# A nanobody against a carboxymuconolactone decarboxylase-like protein

The surface covered by this nanobody was a largely helical face of a carboxymuconolactone decarboxylase-like domain-containing protein, where aromatic side chains lay beside polar ones. All structures and outcomes here were computed, and no experiment supports them.

Target sequence: MTPDVPDRAALAQLAPRLARLAEETLFGDIWQRPTLSARERSLITLAILASLGWVQQLPWHIAFARQNGLSRDELEELFTHLAFYAGLPAAVTAVGYLPPREEVTPCR

Starting nanobody: QVQLVESGGGLVQPRGSLRLSCAASGFTVSEYNMSWYRQAPGKEREMVSTIMAGKGYTNYSDSVKGRFTISRDNAKNTVYLHMNSLKPEDTAVYYCNALMENKEPWGQGTQVTVSS

Folding the sequences together gives this model.
Amino acid sequence: MTPDVPDRAALAQLAPRLARLAEETLFGDIWQRPTLSARERSLITLAILASLGWVQQLPWHIAFARQNGLSRDELEELFTHLAFYAGLPAAVTAVGYLPPREEVTPCR
Amino acid sequence: QVQLVESGGGLVQPRGSLRLSCAASGFTVSEYNMSWYRQAPGKEREMVSTIMAGKGYTNYSDSVKGRFTISRDNAKNTVYLHMNSLKPEDTAVYYCNALMENKEPWGQGTQVTVSS
């Protein structure tokens, strides 16, 4: 049985120091540094999670990448690119976490 | 029950201003990343702005940076999008969403139309 990834409040109860490090250092410092944009950091993070098989963290980070300006098409391209450096199985697994492709009605 | 309700959309002239509201119930807005997205006809839904959980770090798409401001009122459990210097290309349905670990609730959307 695989437990759900703890949300912010649950992590603070389970491991307060780890929660503080995630909030203050990771998201509050590293992710805020301007040398790489949040968009670029999401691409790096997703590539690492997918390549190492941390699949439980993929859904949240896919959604966060969208909050950082990445489109579904760009995420699909990222995982397609990944196949040639980390392997097709890692790429196919990661693509399985993308939302379905939406039909786009032509503009009138 | 988790619910998001957008309001404040309407018809506005170019270079006009508008404030969108996203009222949340069933959760505390400061505990999750809250975002505005928009979808124009024939286009994919795209991120507009995000305010992160906790301290409220903000992010904006390049197309709205400098013109739009996201903010959060914790007492009213509401997130706002202040839109200034509106352009016809900002015409879209605007959606509010919350990023939770196991679900990503969305509002119904509010229409913003910028006409010449």

Numbering is sequential along each chain, without an antibody scheme. At the start, the binder's N33, S35 and Y37 hydrogen-bonded to the target's Q67, while CDR2 and CDR3 lay against the target's F27, W60 and F64. Each design was compared with the reference, meaning the best design up to that point.

## 1. Position 57 in CDR2

Y to F at position 57 came out ahead in the prediction and became the reference. Tyrosine had rested on the target's G28 and Q32 and hydrogen-bonded to the G28 backbone. Phenylalanine lost that bond but kept the packing, suggesting that the ring mattered and the hydroxyl did not repay the cost of shedding water.

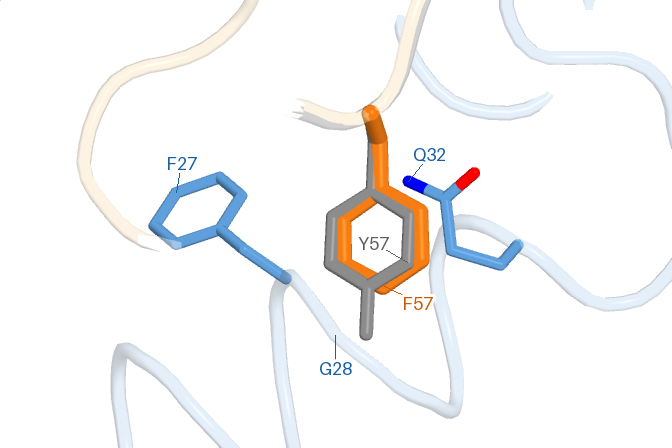
Y to F at binder position 57, with the old side chain gray, the new one orange and target F27, G28 and Q32 blue. These views use one predicted model apiece and draw its polar contacts as dashes; only those that persist from model to model count as bonds in the text.

## 2. Position 33 in CDR1

N to L at position 33 ranked far lower. Asparagine had hydrogen-bonded to the target's Q67, whereas leucine gave no reliable model of the complex. A similarly sized but nonpolar side chain may have left that glutamine poorly partnered.

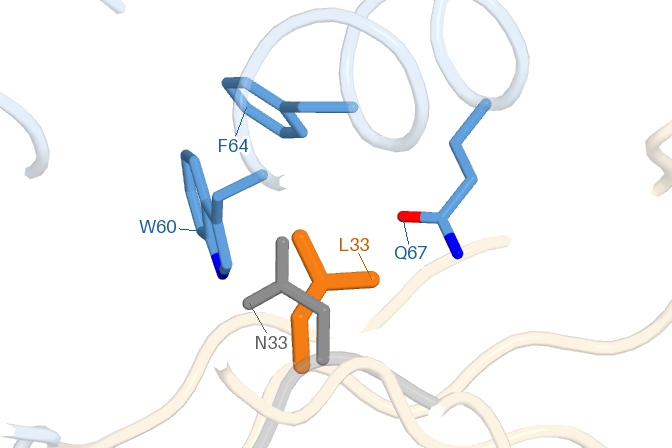
N to L at binder position 33, with target W60, F64 and Q67.

## 3. Position 31 in CDR1

E to D at position 31 left the prediction about level. Glutamate had only grazed the target's R8. The shorter aspartate formed a salt bridge with it, but the binder's A53 lost contact with the same arginine, so the changes may have cancelled.

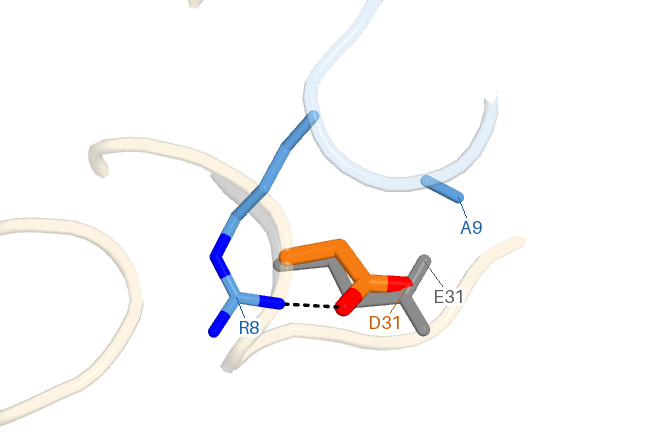
E to D at binder position 31, near target R8 and A9.

## 4. Position 52 in CDR2

M to Q at position 52 was predicted to strengthen binding and was carried forward. Methionine had touched the target's F27 and F64, while glutamine touched only F64. Elsewhere, the binder's E44 met the target's E102, and the binder's E101 and N102 reached the target's V5 through packing and a hydrogen bond to its backbone, respectively. The benefit may therefore have come from how the whole interface settled.

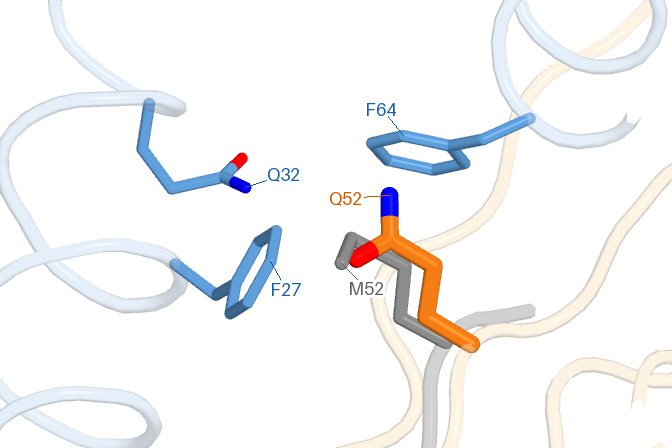
M to Q at binder position 52, with target F27, Q32 and F64.

## 5. Position 33 in CDR1

N to S at position 33 fell far behind in the prediction. Serine still hydrogen-bonded to the target's Q67, but the binder's Y32 lost its bond to the target's D7, and the binder's E44 left the target's E102. Taken with the leucine result, this suggested that both the reach and the polarity of asparagine mattered.

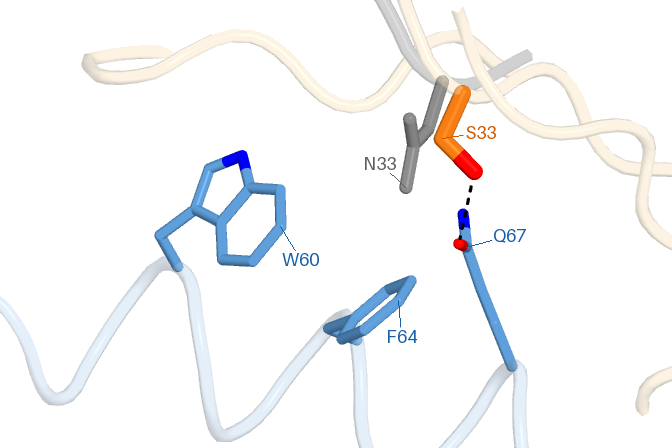
N to S at binder position 33, beside target W60, F64 and Q67.

## 6. Position 54 in CDR2

G to Q at position 54 ranked about the same. Glycine had lain at the fringe of the target's R8 and E23, and glutamine packed against E23. There was apparently room for a side chain, but little reward for one.

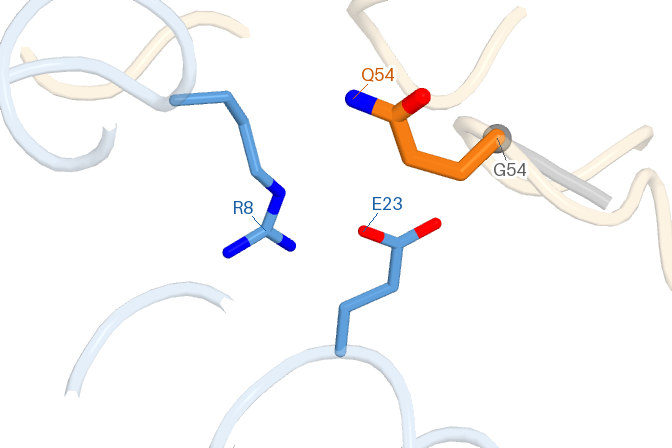
G to Q at binder position 54, with target R8 and E23.

## 7. Position 31 in CDR1

E to S at position 31 made no appreciable difference to predicted binding. Glutamate had brushed the target's R8 and A9; serine brushed only R8, and the contact between binder E44 and target E102 disappeared. Negative charge here seemed dispensable.

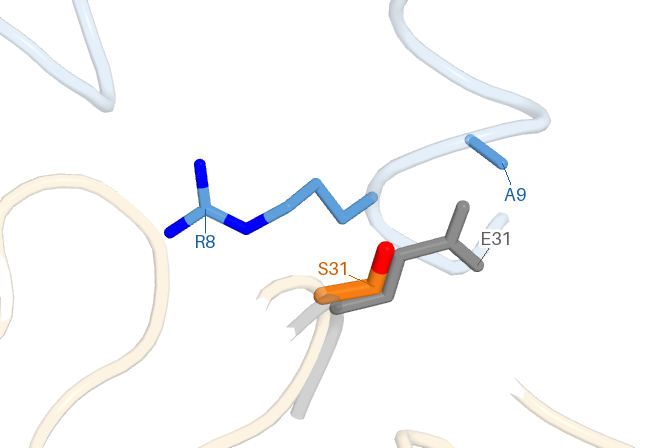
E to S at binder position 31, beside target R8 and A9.

## 8. Position 57 in CDR2

With F to N at position 57, the design was predicted to bind more weakly. Phenylalanine had covered the target's G28 and Q32, while asparagine scarcely reached Q32. Because glycine has no side chain, it can leave a flat patch on a helix, which a broad ring probably covered better than a small amide.

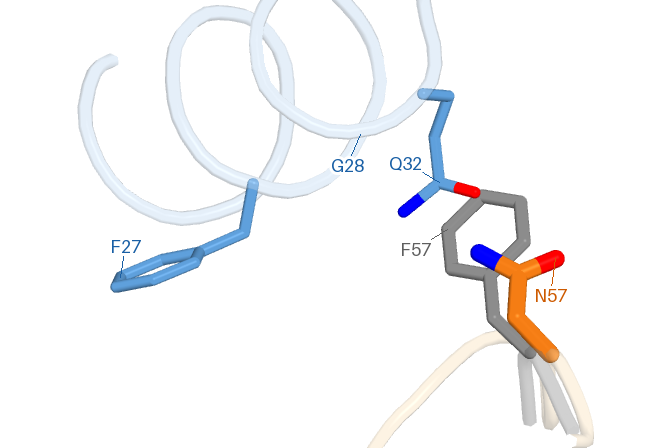
F to N at binder position 57, with target F27, G28 and Q32.

## 9. Position 102 in CDR3

N to Y at position 102 was computed to be roughly neutral. Asparagine had packed against the target's D4 and hydrogen-bonded to the backbone of V5. Tyrosine packed against both without that bond, and the binder's E101 lost touch with the target's D7. It looked like an even exchange.

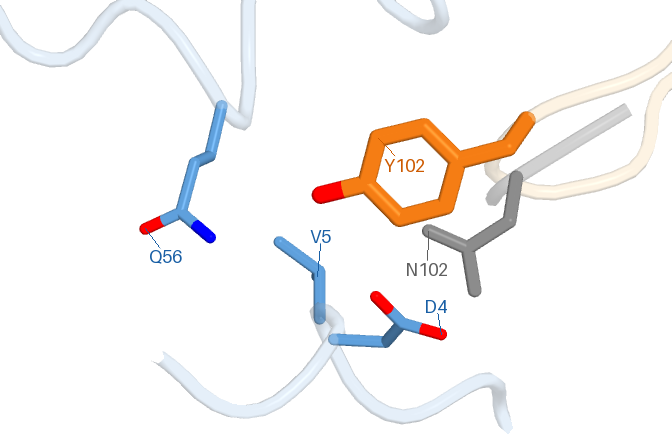
N to Y at binder position 102, with target D4, V5 and Q56.

## 10. Position 99 in CDR3

L to P at position 99 was computed to be strongly unfavorable. Leucine had nestled against the target's W60, A63 and F64; with proline, the binder could not be placed with confidence. Proline has less reach and constrains the backbone, and either could have spoiled this hydrophobic fit.

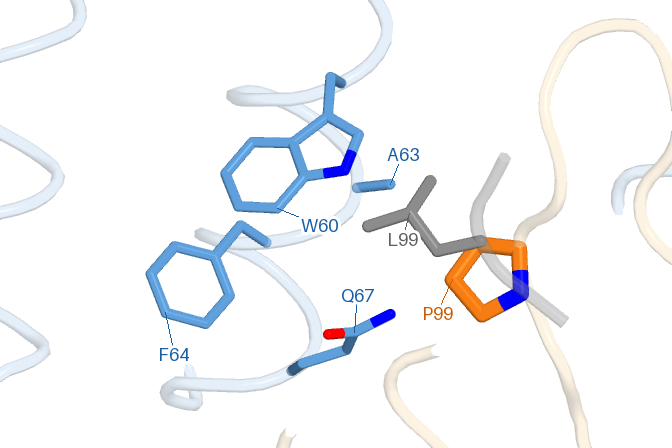
L to P at binder position 99, with target W60, A63, F64 and Q67.

## 11. Position 50 in CDR2

T to Y at position 50 ranked much lower. Threonine had simply leaned on the target's Q67, whereas tyrosine also touched F64 and N68 and hydrogen-bonded to N68. However, the binder's Q52 lost the target's F64, its N59 lost a bond to the Q67 backbone, and its E44 lost the target's E102. The large ring probably made its contacts by crowding out its neighbors.

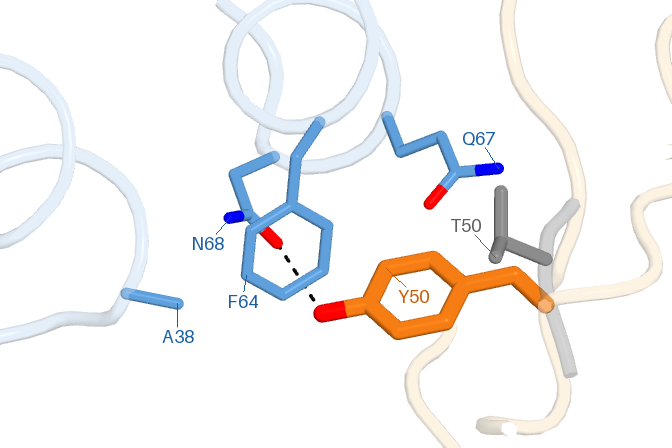
T to Y at binder position 50, with target A38, F64, Q67 and N68.

## 12. Position 99 in CDR3

L to F at position 99 came out far behind in the prediction. Leucine's packing against the target's W60, A63 and F64 gave way to an uncertain placement of the binder. Being hydrophobic was apparently not enough, and a rigid ring may not have fitted where a branched chain did.

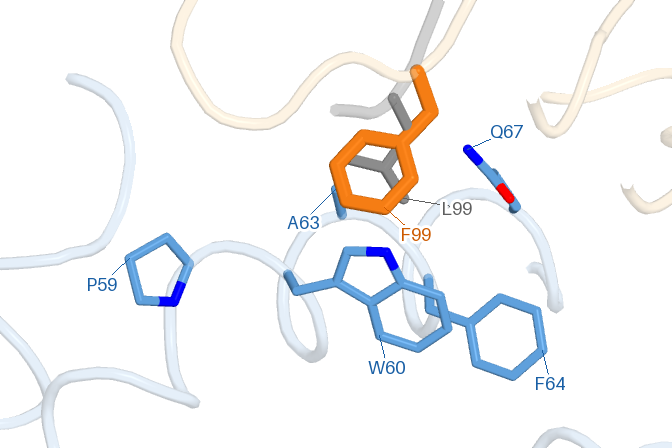
L to F at binder position 99, with target P59, W60, A63, F64 and Q67.

## 13. Position 101 in CDR3

E to S at position 101 gave a design predicted to bind more tightly, which became the reference. Glutamate had lain against the target's V5, P6, D7 and W60. Serine kept the packing on V5 and D7, hydrogen-bonded to the P6 backbone, and bonded to D7 through both its side chain and its backbone. Those bonds might have helped, as might removing a long, acidic side chain from beside an aspartate.

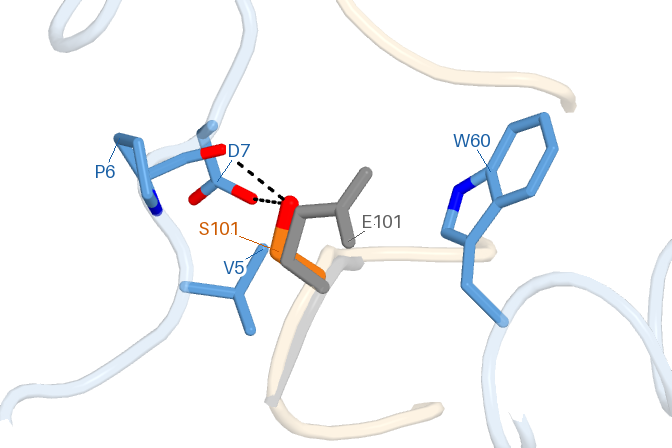
E to S at binder position 101, with target V5, P6, D7 and W60.

## 14. Position 99 in CDR3

L to Y at position 99 was predicted to weaken binding greatly. Unlike leucine, tyrosine missed the target's F64, packing instead on P59, W60 and A63 and hydrogen-bonding to the P59 backbone. The binder shifted: its M47 met the target's N68 and G69, and its E44 approached the like-charged target D73. Its Y32 and S35 lost their bonds to the target's D7 and Q67, respectively. Again, a ring seemed too bulky here.

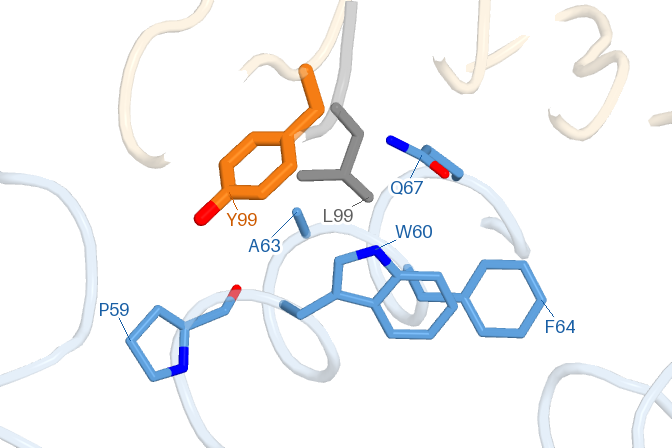
L to Y at binder position 99, beside target P59, W60, A63, F64 and Q67.

## 15. Position 104 in CDR3

E to R at position 104 ranked far below the reference. Glutamate had made only glancing contact with the target's A63, yet arginine yielded no dependable complex. The contacts did not explain so large an effect.

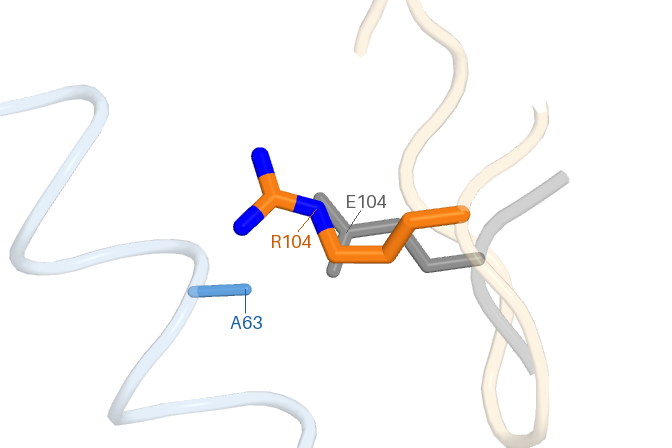
E to R at binder position 104, near target A63.

## 16. Position 101 in CDR3

S to A at position 101 ranked about level, so serine stayed. Alanine kept the packing on the target's V5 and D7 and its own backbone bond to D7, but lost serine's other hydrogen bonds. The earlier gain therefore probably owed more to replacing glutamate with something small and uncharged than to the hydroxyl.

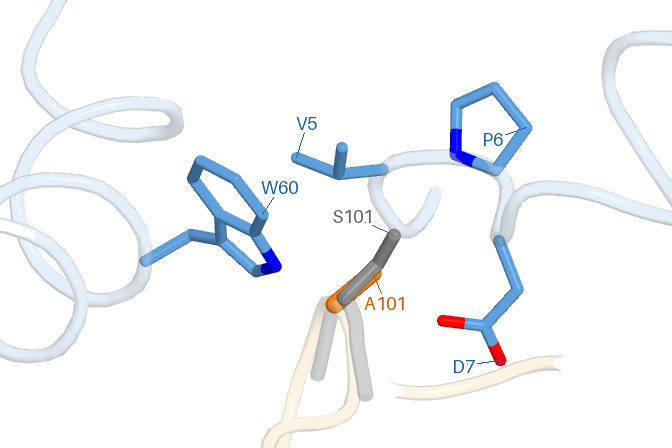
S to A at binder position 101, with target V5, P6, D7 and W60.

## 17. Position 30 in CDR1

S to W at position 30 left predicted binding essentially unchanged. Both residues merely skimmed the target's R8, suggesting that the added bulk lay outside the interface. The binder's R45 and M47 gained contacts with the target's R66, without evident benefit.

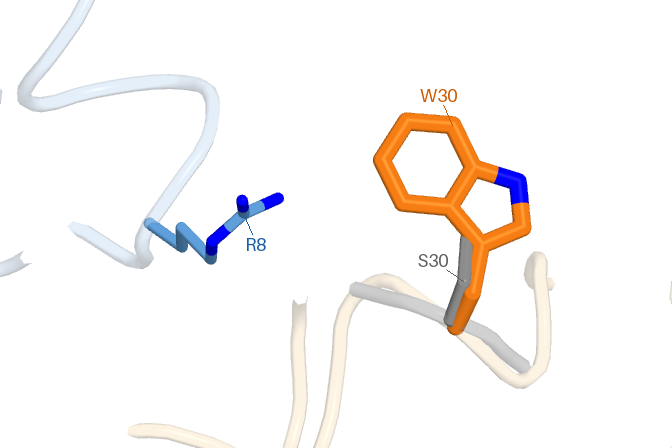
S to W at binder position 30, near target R8.

## What this target wanted from a binder

The best design carried three substitutions: Y to F at position 57, M to Q at position 52 and E to S at position 101. It ranked far above the start, with a confidently predicted interface.

Final nanobody: QVQLVESGGGLVQPRGSLRLSCAASGFTVSEYNMSWYRQAPGKEREMVSTIQAGKGFTNYSDSVKGRFTISRDNAKNTVYLHMNSLKPEDTAVYYCNALMSNKEPWGQGTQVTVSS

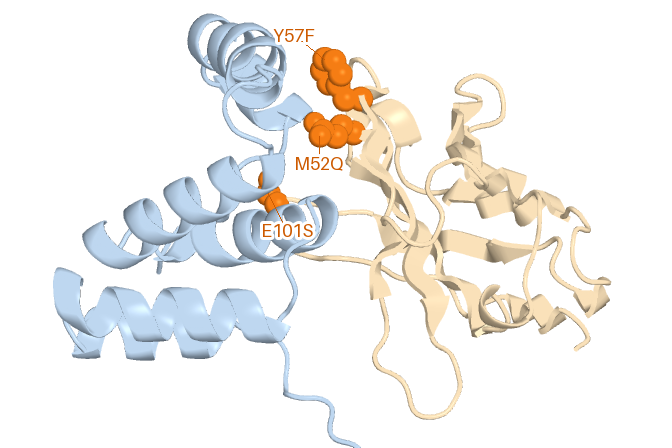
The final complex, with the target pale blue, the binder pale orange and side chains that differ from the start as orange spheres.

The predictions favored a closely fitted center. The binder's L99 lay against the target's W60, A63 and F64, while its N33, S35, T50 and N59 gathered around the target's Q67. Leucine suited position 99, asparagine position 33 and compact threonine position 50.

Around that center, they favored an aromatic ring at binder position 57, preferably phenylalanine, over the target's G28 and Q32. Glutamine was preferred to methionine at position 52, beside the target's F64, and a small, uncharged residue suited position 101, beside the target's D7. Binder positions 30, 31, 54 and 102 tolerated the substitutions tried but gained nothing.

The changes to avoid, as predicted, were proline or an aromatic ring at binder position 99, tyrosine at 50, leucine or serine at 33, asparagine at 57 and arginine at 104. Extra contacts did not make up for disturbing the fit around the target's F64 and Q67.